The starting design is an antibody Fv set against PqqD, a pyrroloquinoline quinone biosynthesis protein from the FCB group. Every structure and binding outcome here is a computed prediction, and none comes from an experiment.

Target sequence: MEKLEYAKGVVFRREPAGGILFNIDTGDLQVTEGVAFGICDMIDSGKNRAEILSELKKHYPEEQGLEQDLDDFIKELKEKGALV

Starting design: VH: EVKLVESGGGLVKPGGSLKLSCAASGFSLDWYAMSWIRQTPEKRLEWVATIGPLDGGTYYPDSVKGRFTISKDNARNTLYLQMSSLRSGDTALYYCTRGFNISKGMDVWGQGTTVTVSS VL: DVLMTQTPLSLPVSLGDQASISCRSSQSLLFFGTINLLEWYLQKPGQSPKLLIYKASNRASGVPDRFSGSGSGTDFTLKISRVEAEDLGVYYCFQGLHYPATFGSGTKLEIK

This is the structural model for those sequences.
């Protein structure tokens, strides 16, 4: 199971309406809401990819392509330097 | 398929209470900020309450703080607004909304439910 | 409270005209100095408000490209390049960065 961790200097912070990923070294800011917020919050709480996918399937049991969507989002975060 | 449906509006006397419901379908409301917005008879839009995603806090303007309570029931995928000590100024069409300002705004609105406060 | 001032309050147009609506906030709407948290909503007659623009300039899903938002800080503009009959209604700007969240008073777009 792939372990997911935020890169050094990247902080996830809940805001009243969602969450932000903030890189304290570069000043880069990414706002998260909805499913993206949920994924980022689960990463912040220490869940691995398999655990996150399981939670997504509970909330969206009818949706096809959740695994690909999750992997695409993880790839995006890694490319932006938010995940290691 | 994403949809919000409000209910529970009606006529109530000043000082009375009323509980509004908002049934969400097509998404899990627990991962979004959810809000109540009202439209007065003069057509002004007023923010009434927001509940944050997951175990997030609740937020109110001073005009309703202490009288209104926003809550959610994740098992029923339903948002609520408990209103008490109602005044004539609370007469409005009450909308349930998904989302709030920091990402993509309030991208889903219900049809609204009317609350009329009159003696 | 952040005051959201819209001008004009009423905007009569002919179909096909360009229309421009202004929203000024009494405080800056920049979040972390980079994101303008200003939204535009359209309420057509008999309907619920619908999101048009978020973060000052991003069109919501399904919104035609004749709508554009611009501005930064305290001064924002919504433009409609060629008004169509379906664009008629009341436009509201909104901020939720500063509590309490507040709407502008609305701009009614109507046929001249």
């Amino acid at each position: 199971m792939e372990k997911l961790e935020y890169a050094k200097g990247v902080v996830f912070r809940r805001e009243p309406a969602g969450g932000i990923l903030f890189n304290i070294d570069t000043g880069d800011l990414q706002v998260t809401e909805g499913v993206a917020f949920g994924i980022c919050d689960m990463i912040d709480s220490g869940k691995n990819r398999a655990e996150i996918l399981s939670e997504l399937k509970k909330h969206y049991p009818e949706e096809q392509g959740l695994e690909q969507d999750l992997d695409d989002f993880i790839k995006e975060l890694k490319e932006k330097g938010a995940l290691v | 398929e994403v949809k919000l449906v409000e209910s529970g509006g009606g006529l109530v006397k000043p000082g009375g209470s009323l509980k509004l419901s908002c049934a969400a379908s097509g998404f899990s409301l627990d991962w979004y900020a959810m809000s109540w917005i009202r439209q007065t008879p003069e057509k002004r839009l007023e923010w009434v309450a927001t509940i944050g995603p997951l175990d997030g806090g609740t937020y109110y303007p001073d005009s309703v703080k202490g009288r209104f309570t926003i809550s959610k029931d994740n098992a029923r995928n339903t948002l609520y607004l408990q209103m008490s000590s109602l005044r004539s100024g609370d007469t409005a069409l009450y909308y349930c909304t998904r989302g709030f300002n920091i990402s993509k705004g309030m991208d889903v609105w219900g049809q609204g439910t009317t609350v009329t406060v009159s003696s | 409270d952040v005051l959201m001032t819209q001008t004009p309050l009423s905007l009569p147009v002919s179909l096909g005209d360009q229309a421009s609506i202004s929203c000024r906030s009494s405080q800056s709407l920049l979040f972390f100095g980079t994101i303008n948290l200003l939204e535009w909503y359209l309420q057509k007659p008999g309907q619920s408000p619908k999101l048009l623009i978020y973060k000052a300039s991003n069109r919501a899903s399904g919104v035609p490209d004749r709508f554009s938002g611009s501005g930064s800080g305290t001064d924002f503009t919504l433009k409609i390049s060629r008004v169509e009959a379906e664009d008629l209604g009341v436009y509201y700007c909104f901020q939720g960065l500063h509590y309490p969240a507040t709407f502008g008073s609305g701009t009614k777009l109507e046929i001249k």

Numbering runs sequentially along each chain rather than following an antibody scheme. Binder residues are marked heavy or light, and the rest are the target's.

Heavy W31 in CDR-H1 lies against the target's helices, among V35, G38, L56 and H59, and makes a backbone hydrogen bond with G34. Heavy A33, P53, F100 and I102 surround the loop residue A17, while heavy D55 forms a salt bridge with R14. From CDR-L1, light F31, F32 and I35 cover a strand surface that includes I20, F22 and L29. This design is the current lead, and each variant is built from and compared with the lead of the moment.

What does heavy Y32→E/P53→V/I102→T do? Predicted affinity decreases sharply. The original side chains meet G34, F37, V31 and the A17 loop, and the variant cannot be placed reliably. More polar residues may suit these surfaces poorly, but no single mutation can be blamed.

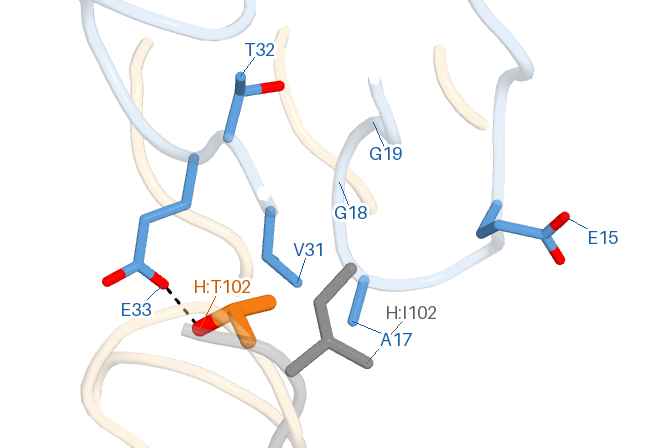
Heavy I102→T near target A17, G18 and V31, with the old side chain gray, the new one orange and target residues blue. Each close-up shows one of several predicted models, with close polar atoms joined by dashes; the discussion ignores those that don't recur across predictions.

How does heavy G99→A, in CDR-H3, fare? It ranks far lower. The glycine only grazes E33, yet adding a methyl group leaves the binding mode uncertain. The contacts do not explain this; the loop may need a backbone shape that glycine adopts most easily.

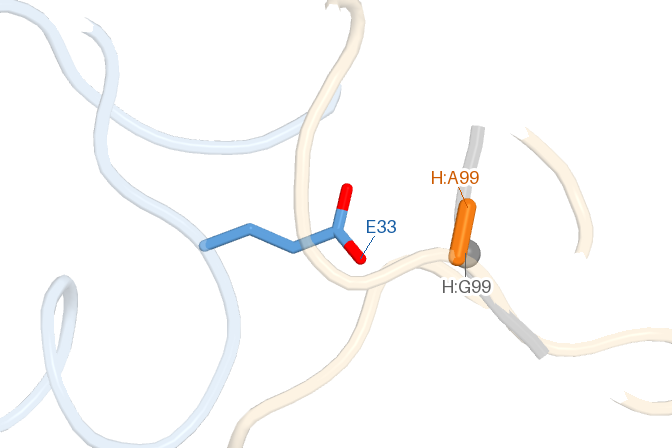
Heavy G99→A beside target E33, laid onto the earlier design's pose.

What about heavy S28→V/G99→N? The modelled interaction gets weaker, with no dependable pose. The serine in CDR-H1 had rested against H59. Losing the glycine is again a plausible cause, although this milder drop with a larger residue argues against simple crowding.

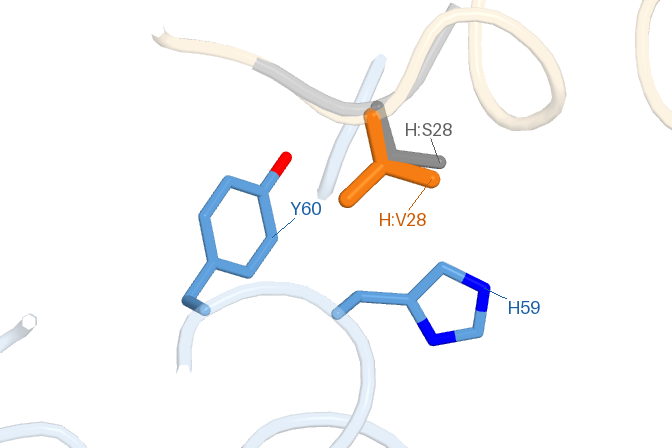
Heavy S28→V near target H59 and Y60, laid onto the earlier design's pose.

What follows from heavy D55→L/G56→R/G105→K? Predicted affinity falls steeply, and the pose is unresolved. Leucine cannot keep the salt bridge to R14. Neither glycine had a steady target contact, so their replacements might act through loop shape or added positive charge.

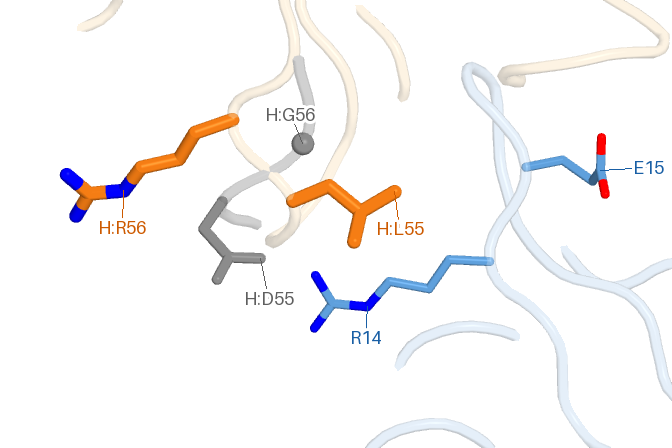
Heavy D55→L/G56→R near target R14 and E15, laid onto the earlier design's pose.

Where does heavy P53→G/heavy I102→V/light F31→M rank? Far below the lead. The heavy-chain mutations trim side chains around A17, and methionine replaces a ring lying on E15, I20 and L29. Lost nonpolar coverage is a reasonable guess, but there is no trustworthy pose to check.

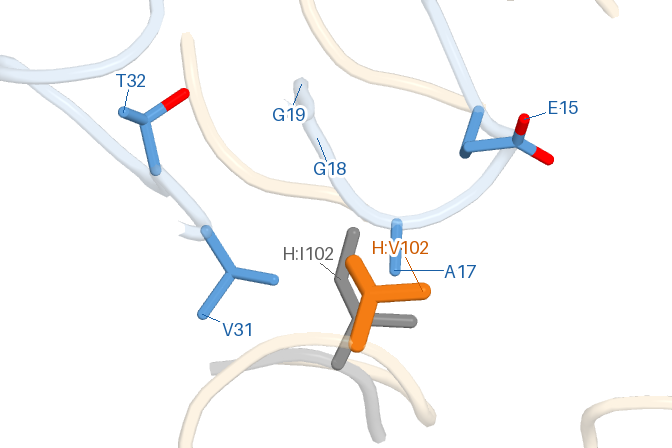
Heavy I102→V near target A17, G18 and V31.

What does heavy D55→L do alone? Predicted affinity decreases, and the placement is again uncertain. A nonpolar side chain in CDR-H2 probably makes a poor neighbor for the charged R14. The drop is smaller than when both glycines changed too, suggesting those mutations added harm.

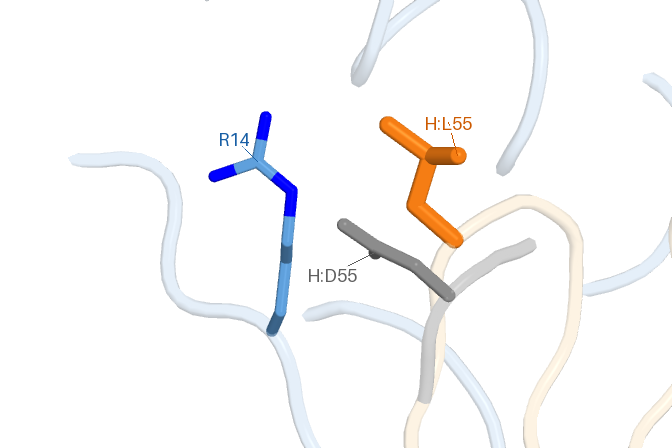
Heavy D55→L beside target R14.

Does light T34→I make a difference? The ranking is essentially unchanged. Threonine brushes L29, and isoleucine brushes both G27 and L29. This CDR-L1 position seems too peripheral for extra hydrophobicity to count.

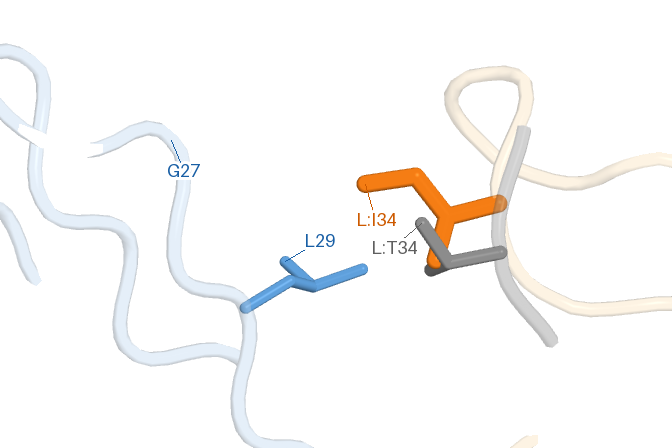
Light T34→I near target G27 and L29.

How does heavy L54→I/D55→E compare? Predicted affinity holds about level. Isoleucine keeps leucine's contacts with F37 and D41, and heavy I102 picks up G19, but glutamate finds no steady partner. The R14 salt bridge therefore looks dispensable here, and the earlier leucine may have suffered more from being nonpolar.

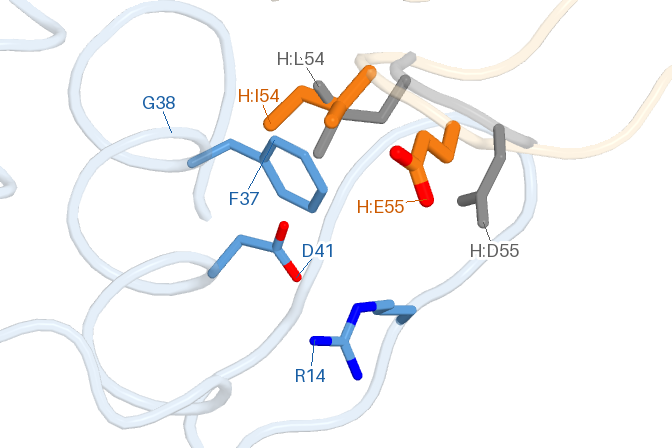
Heavy L54→I/D55→E near target R14, F37 and D41.

What happens with heavy S28→K/heavy P53→Y/light F31→A? The modelled interaction gets much weaker, and no reliable pose emerges. Lysine brings charge near H59, tyrosine adds bulk where proline fitted against A17 and F37, and alanine removes a ring from the strands. Any of these could be responsible.

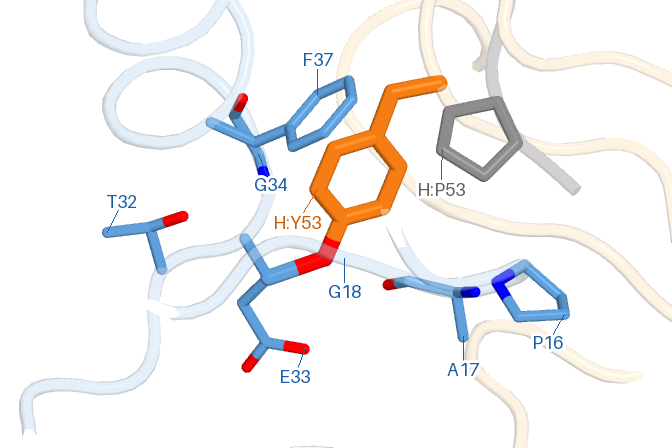
Heavy P53→Y near target A17, G18 and F37.

And heavy I102→T by itself? It ranks lower. Isoleucine reaches from CDR-H3 to A17, G18 and V31, a largely nonpolar patch that the smaller, polar threonine probably covers less well. The variant's own contacts are uncertain.

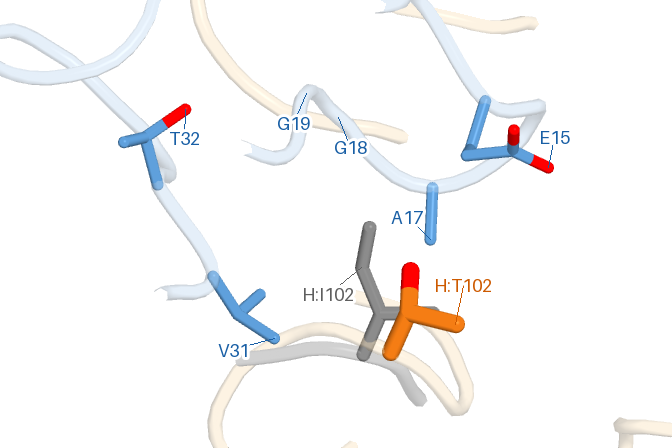
Heavy I102→T near target A17, G18 and V31.

What is the effect of light F32→Y? Predicted affinity increases greatly, and this variant becomes the current lead. Phenylalanine lay against R13, I20, F22 and L29. Tyrosine keeps I20 and L29, trades the other contacts for E15, and hydrogen bonds to that glutamate. A ring with a polar tip appears well matched to a hydrophobic patch edged by charges.

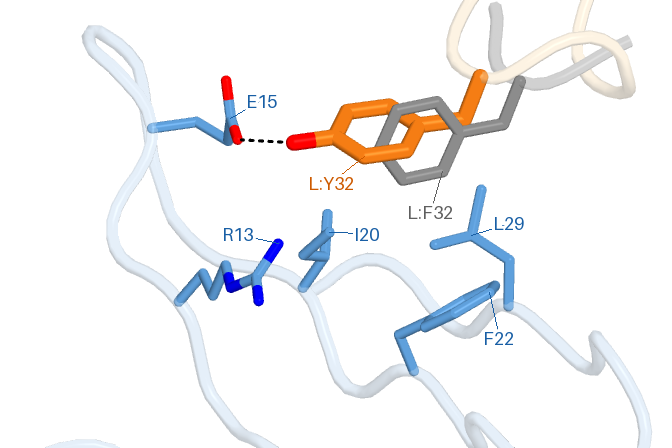
Light F32→Y among target R13, E15, I20, F22 and L29.

How does heavy L54→G/heavy K104→R/light I35→Y fare? The modelled interaction gets stronger, and all three mutations are carried forward. Light Y35 extends from L29 to V31, which heavy I102 releases along with E15. Heavy G54 barely reaches F37 and loses D41, while heavy R104 lacks the lysine's backbone hydrogen bond to E33.

Elsewhere, heavy D30 gains a hydrogen bond to H59, heavy W31 reaches F37 and heavy Y32 meets E33. Wider coverage by the new tyrosine may help, though its share of the gain is not isolated.

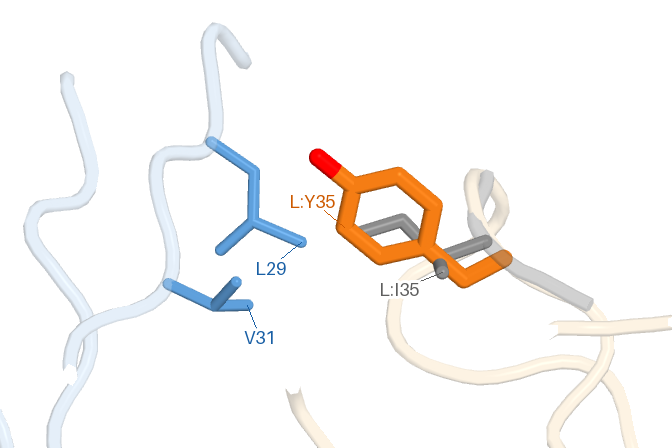
Light I35→Y beside target L29 and V31.

What comes of heavy W31→V/light K55→V? Predicted affinity decreases dramatically, and the pose becomes unreliable. The tryptophan spans the helical surface from V35 and F37 to M42, L56 and Y60, whereas the CDR-L2 lysine only skims V31. Losing the large ring is the likelier cause, though neither mutation is tried alone.

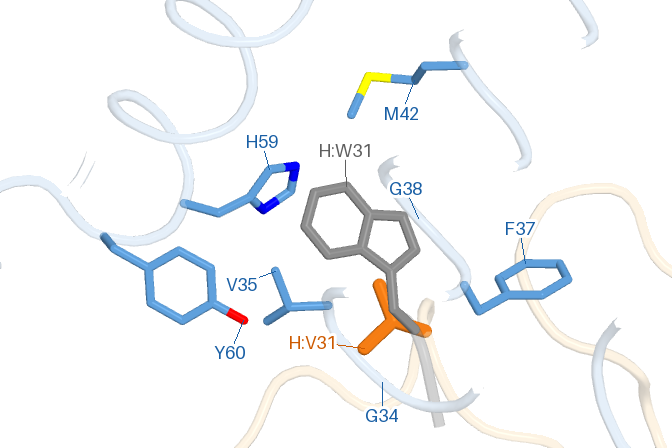
Heavy W31→V near target G34, V35, F37, G38 and H59.

Does light Y99→M, in CDR-L3, change anything? It ranks about the same, so the lead keeps its tyrosine. Both side chains rest on P16, suggesting that this contact needs no aromatic ring.

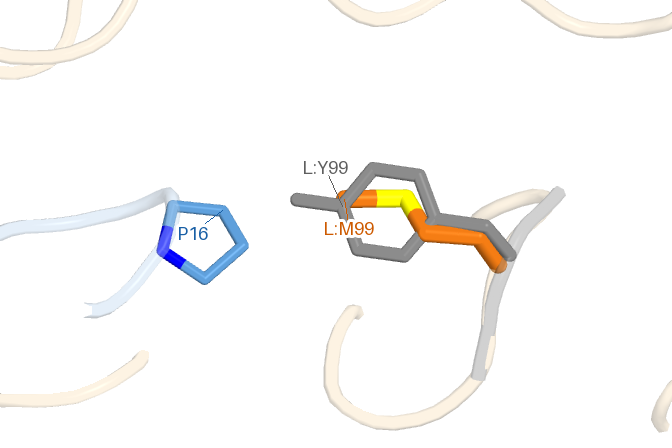
Light Y99→M beside target P16.

Where does heavy D30→L/N101→Y land? It ranks higher and takes over as the current lead. Leucine stays against H59 without aspartate's hydrogen bond, and tyrosine settles onto A17, which asparagine hardly reached. Heavy I102 regains E15 and V31, and heavy R104 makes a backbone hydrogen bond to E33.

Meanwhile, heavy W31 leaves Y60, heavy S103 loses a hydrogen bond to E33, and light Y32 now bonds to R13 instead of E15. Better nonpolar packing may outweigh the losses, but the credit belongs to the pair.

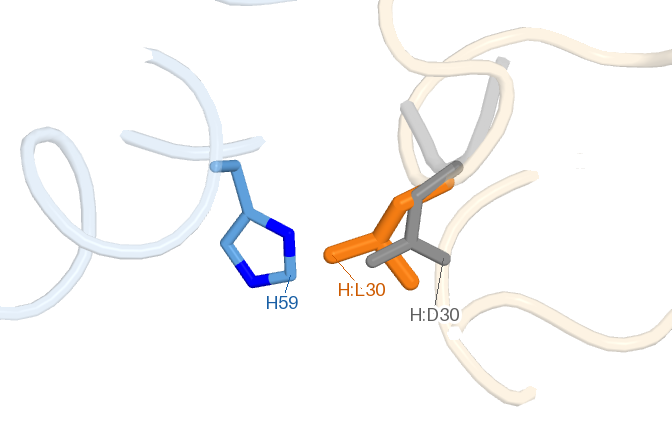
Heavy D30→L beside target H59.

What does heavy F100→Y/light Y32→L do? The modelled interaction weakens severely, leaving no clear pose. Leucine lacks both the ring that covered I20, F22 and L29 and the hydroxyl that bonded to R13. The hydroxyl added at heavy 100, next to A17, could also contribute.

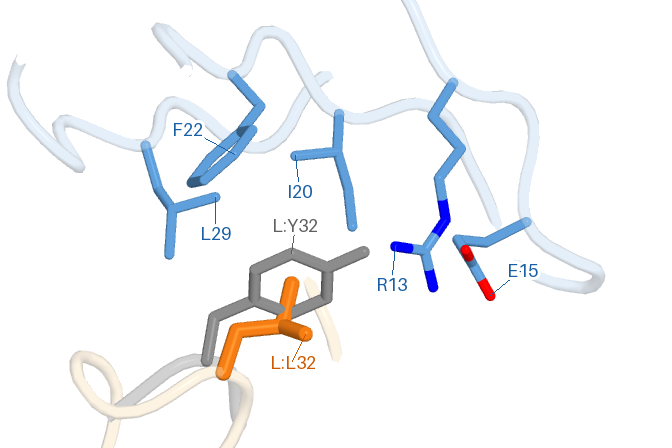
Light Y32→L among target R13, E15, I20, F22 and L29.

What about light Y32→W/Y35→A? Predicted affinity drops a long way. Tryptophan still covers I20, F22 and L29, but touches R13 without a hydrogen bond, and alanine loses L29 and V31. Light F31 also leaves L29, and the backbone hydrogen bonds from heavy S28 to Y60 and heavy R104 to E33 disappear. New contacts, of heavy W31 with Y60 and heavy I102 with I20, evidently do not compensate.

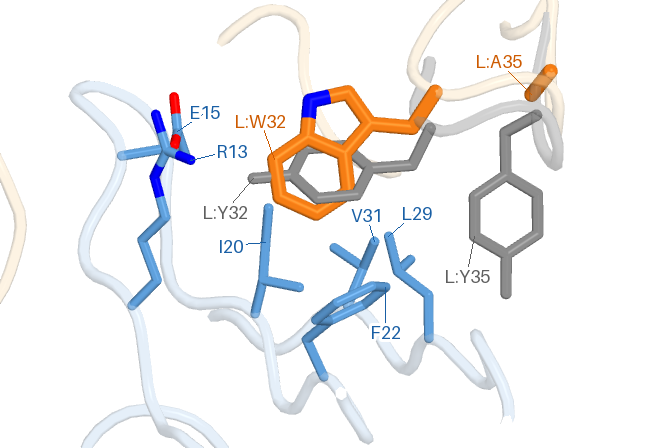
Light Y32→W/Y35→A near target R13, I20, F22, L29 and V31.

How does light Y35→V fare alone? It ranks lower. Valine only grazes L29 and misses V31, while heavy S28 loses its bond to Y60 as heavy W31 moves against that residue. Together with the alanine result, this suggests that light 35 needs enough reach to span L29 and V31.

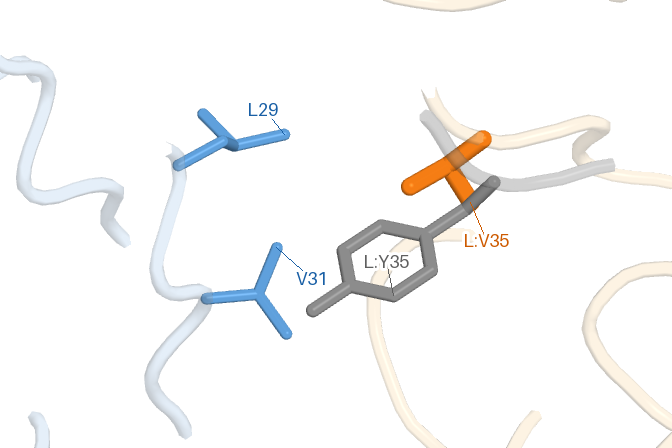
Light Y35→V beside target L29 and V31.

The best design overall carries heavy D30→L/L54→G/N101→Y/K104→R and light F32→Y/I35→Y. It ranks far higher than the start, and its interface is predicted with confidence.

Final design: VH: EVKLVESGGGLVKPGGSLKLSCAASGFSLLWYAMSWIRQTPEKRLEWVATIGPGDGGTYYPDSVKGRFTISKDNARNTLYLQMSSLRSGDTALYYCTRGFYISRGMDVWGQGTTVTVSS VL: DVLMTQTPLSLPVSLGDQASISCRSSQSLLFYGTYNLLEWYLQKPGQSPKLLIYKASNRASGVPDRFSGSGSGTDFTLKISRVEAEDLGVYYCFQGLHYPATFGSGTKLEIK

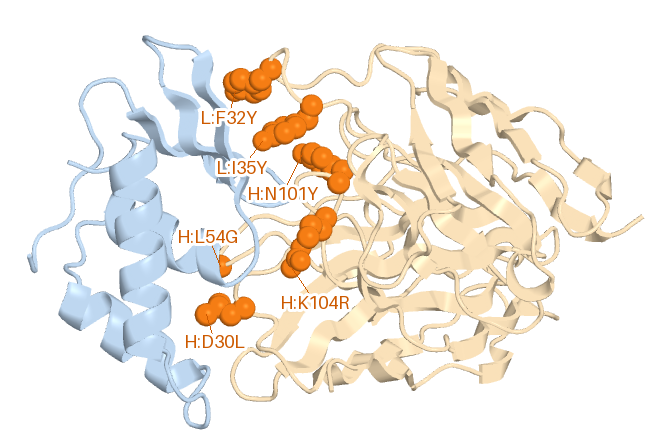
The whole final complex, with the target pale blue, the binder pale orange and side chains that differ from the start as orange spheres.

For this target, the predictions favor aromatic cover of the strand surface around I20, F22, L29 and V31. The clearest preference is tyrosine at light 32, whose hydroxyl can reach E15 or R13. Tyrosine at light 35 spans L29 and V31, with light F31 alongside. On the helices they favor a large ring, heavy W31, and around A17 a close nonpolar fit from heavy P53, F100 and I102. Heavy L30 and Y101 are supported as a pair, and the evidence for heavy W31, P53 and F100 and light F31 likewise comes from combined mutations.

The predictions also favor keeping glycine at heavy 99 and an acidic residue at heavy 55, even without a salt bridge. They argue against a small polar residue at heavy 102, leucine at heavy 55, and shrinking the interface rings. Light 34 and light 99 appear more forgiving, tolerating the nonpolar replacements tried.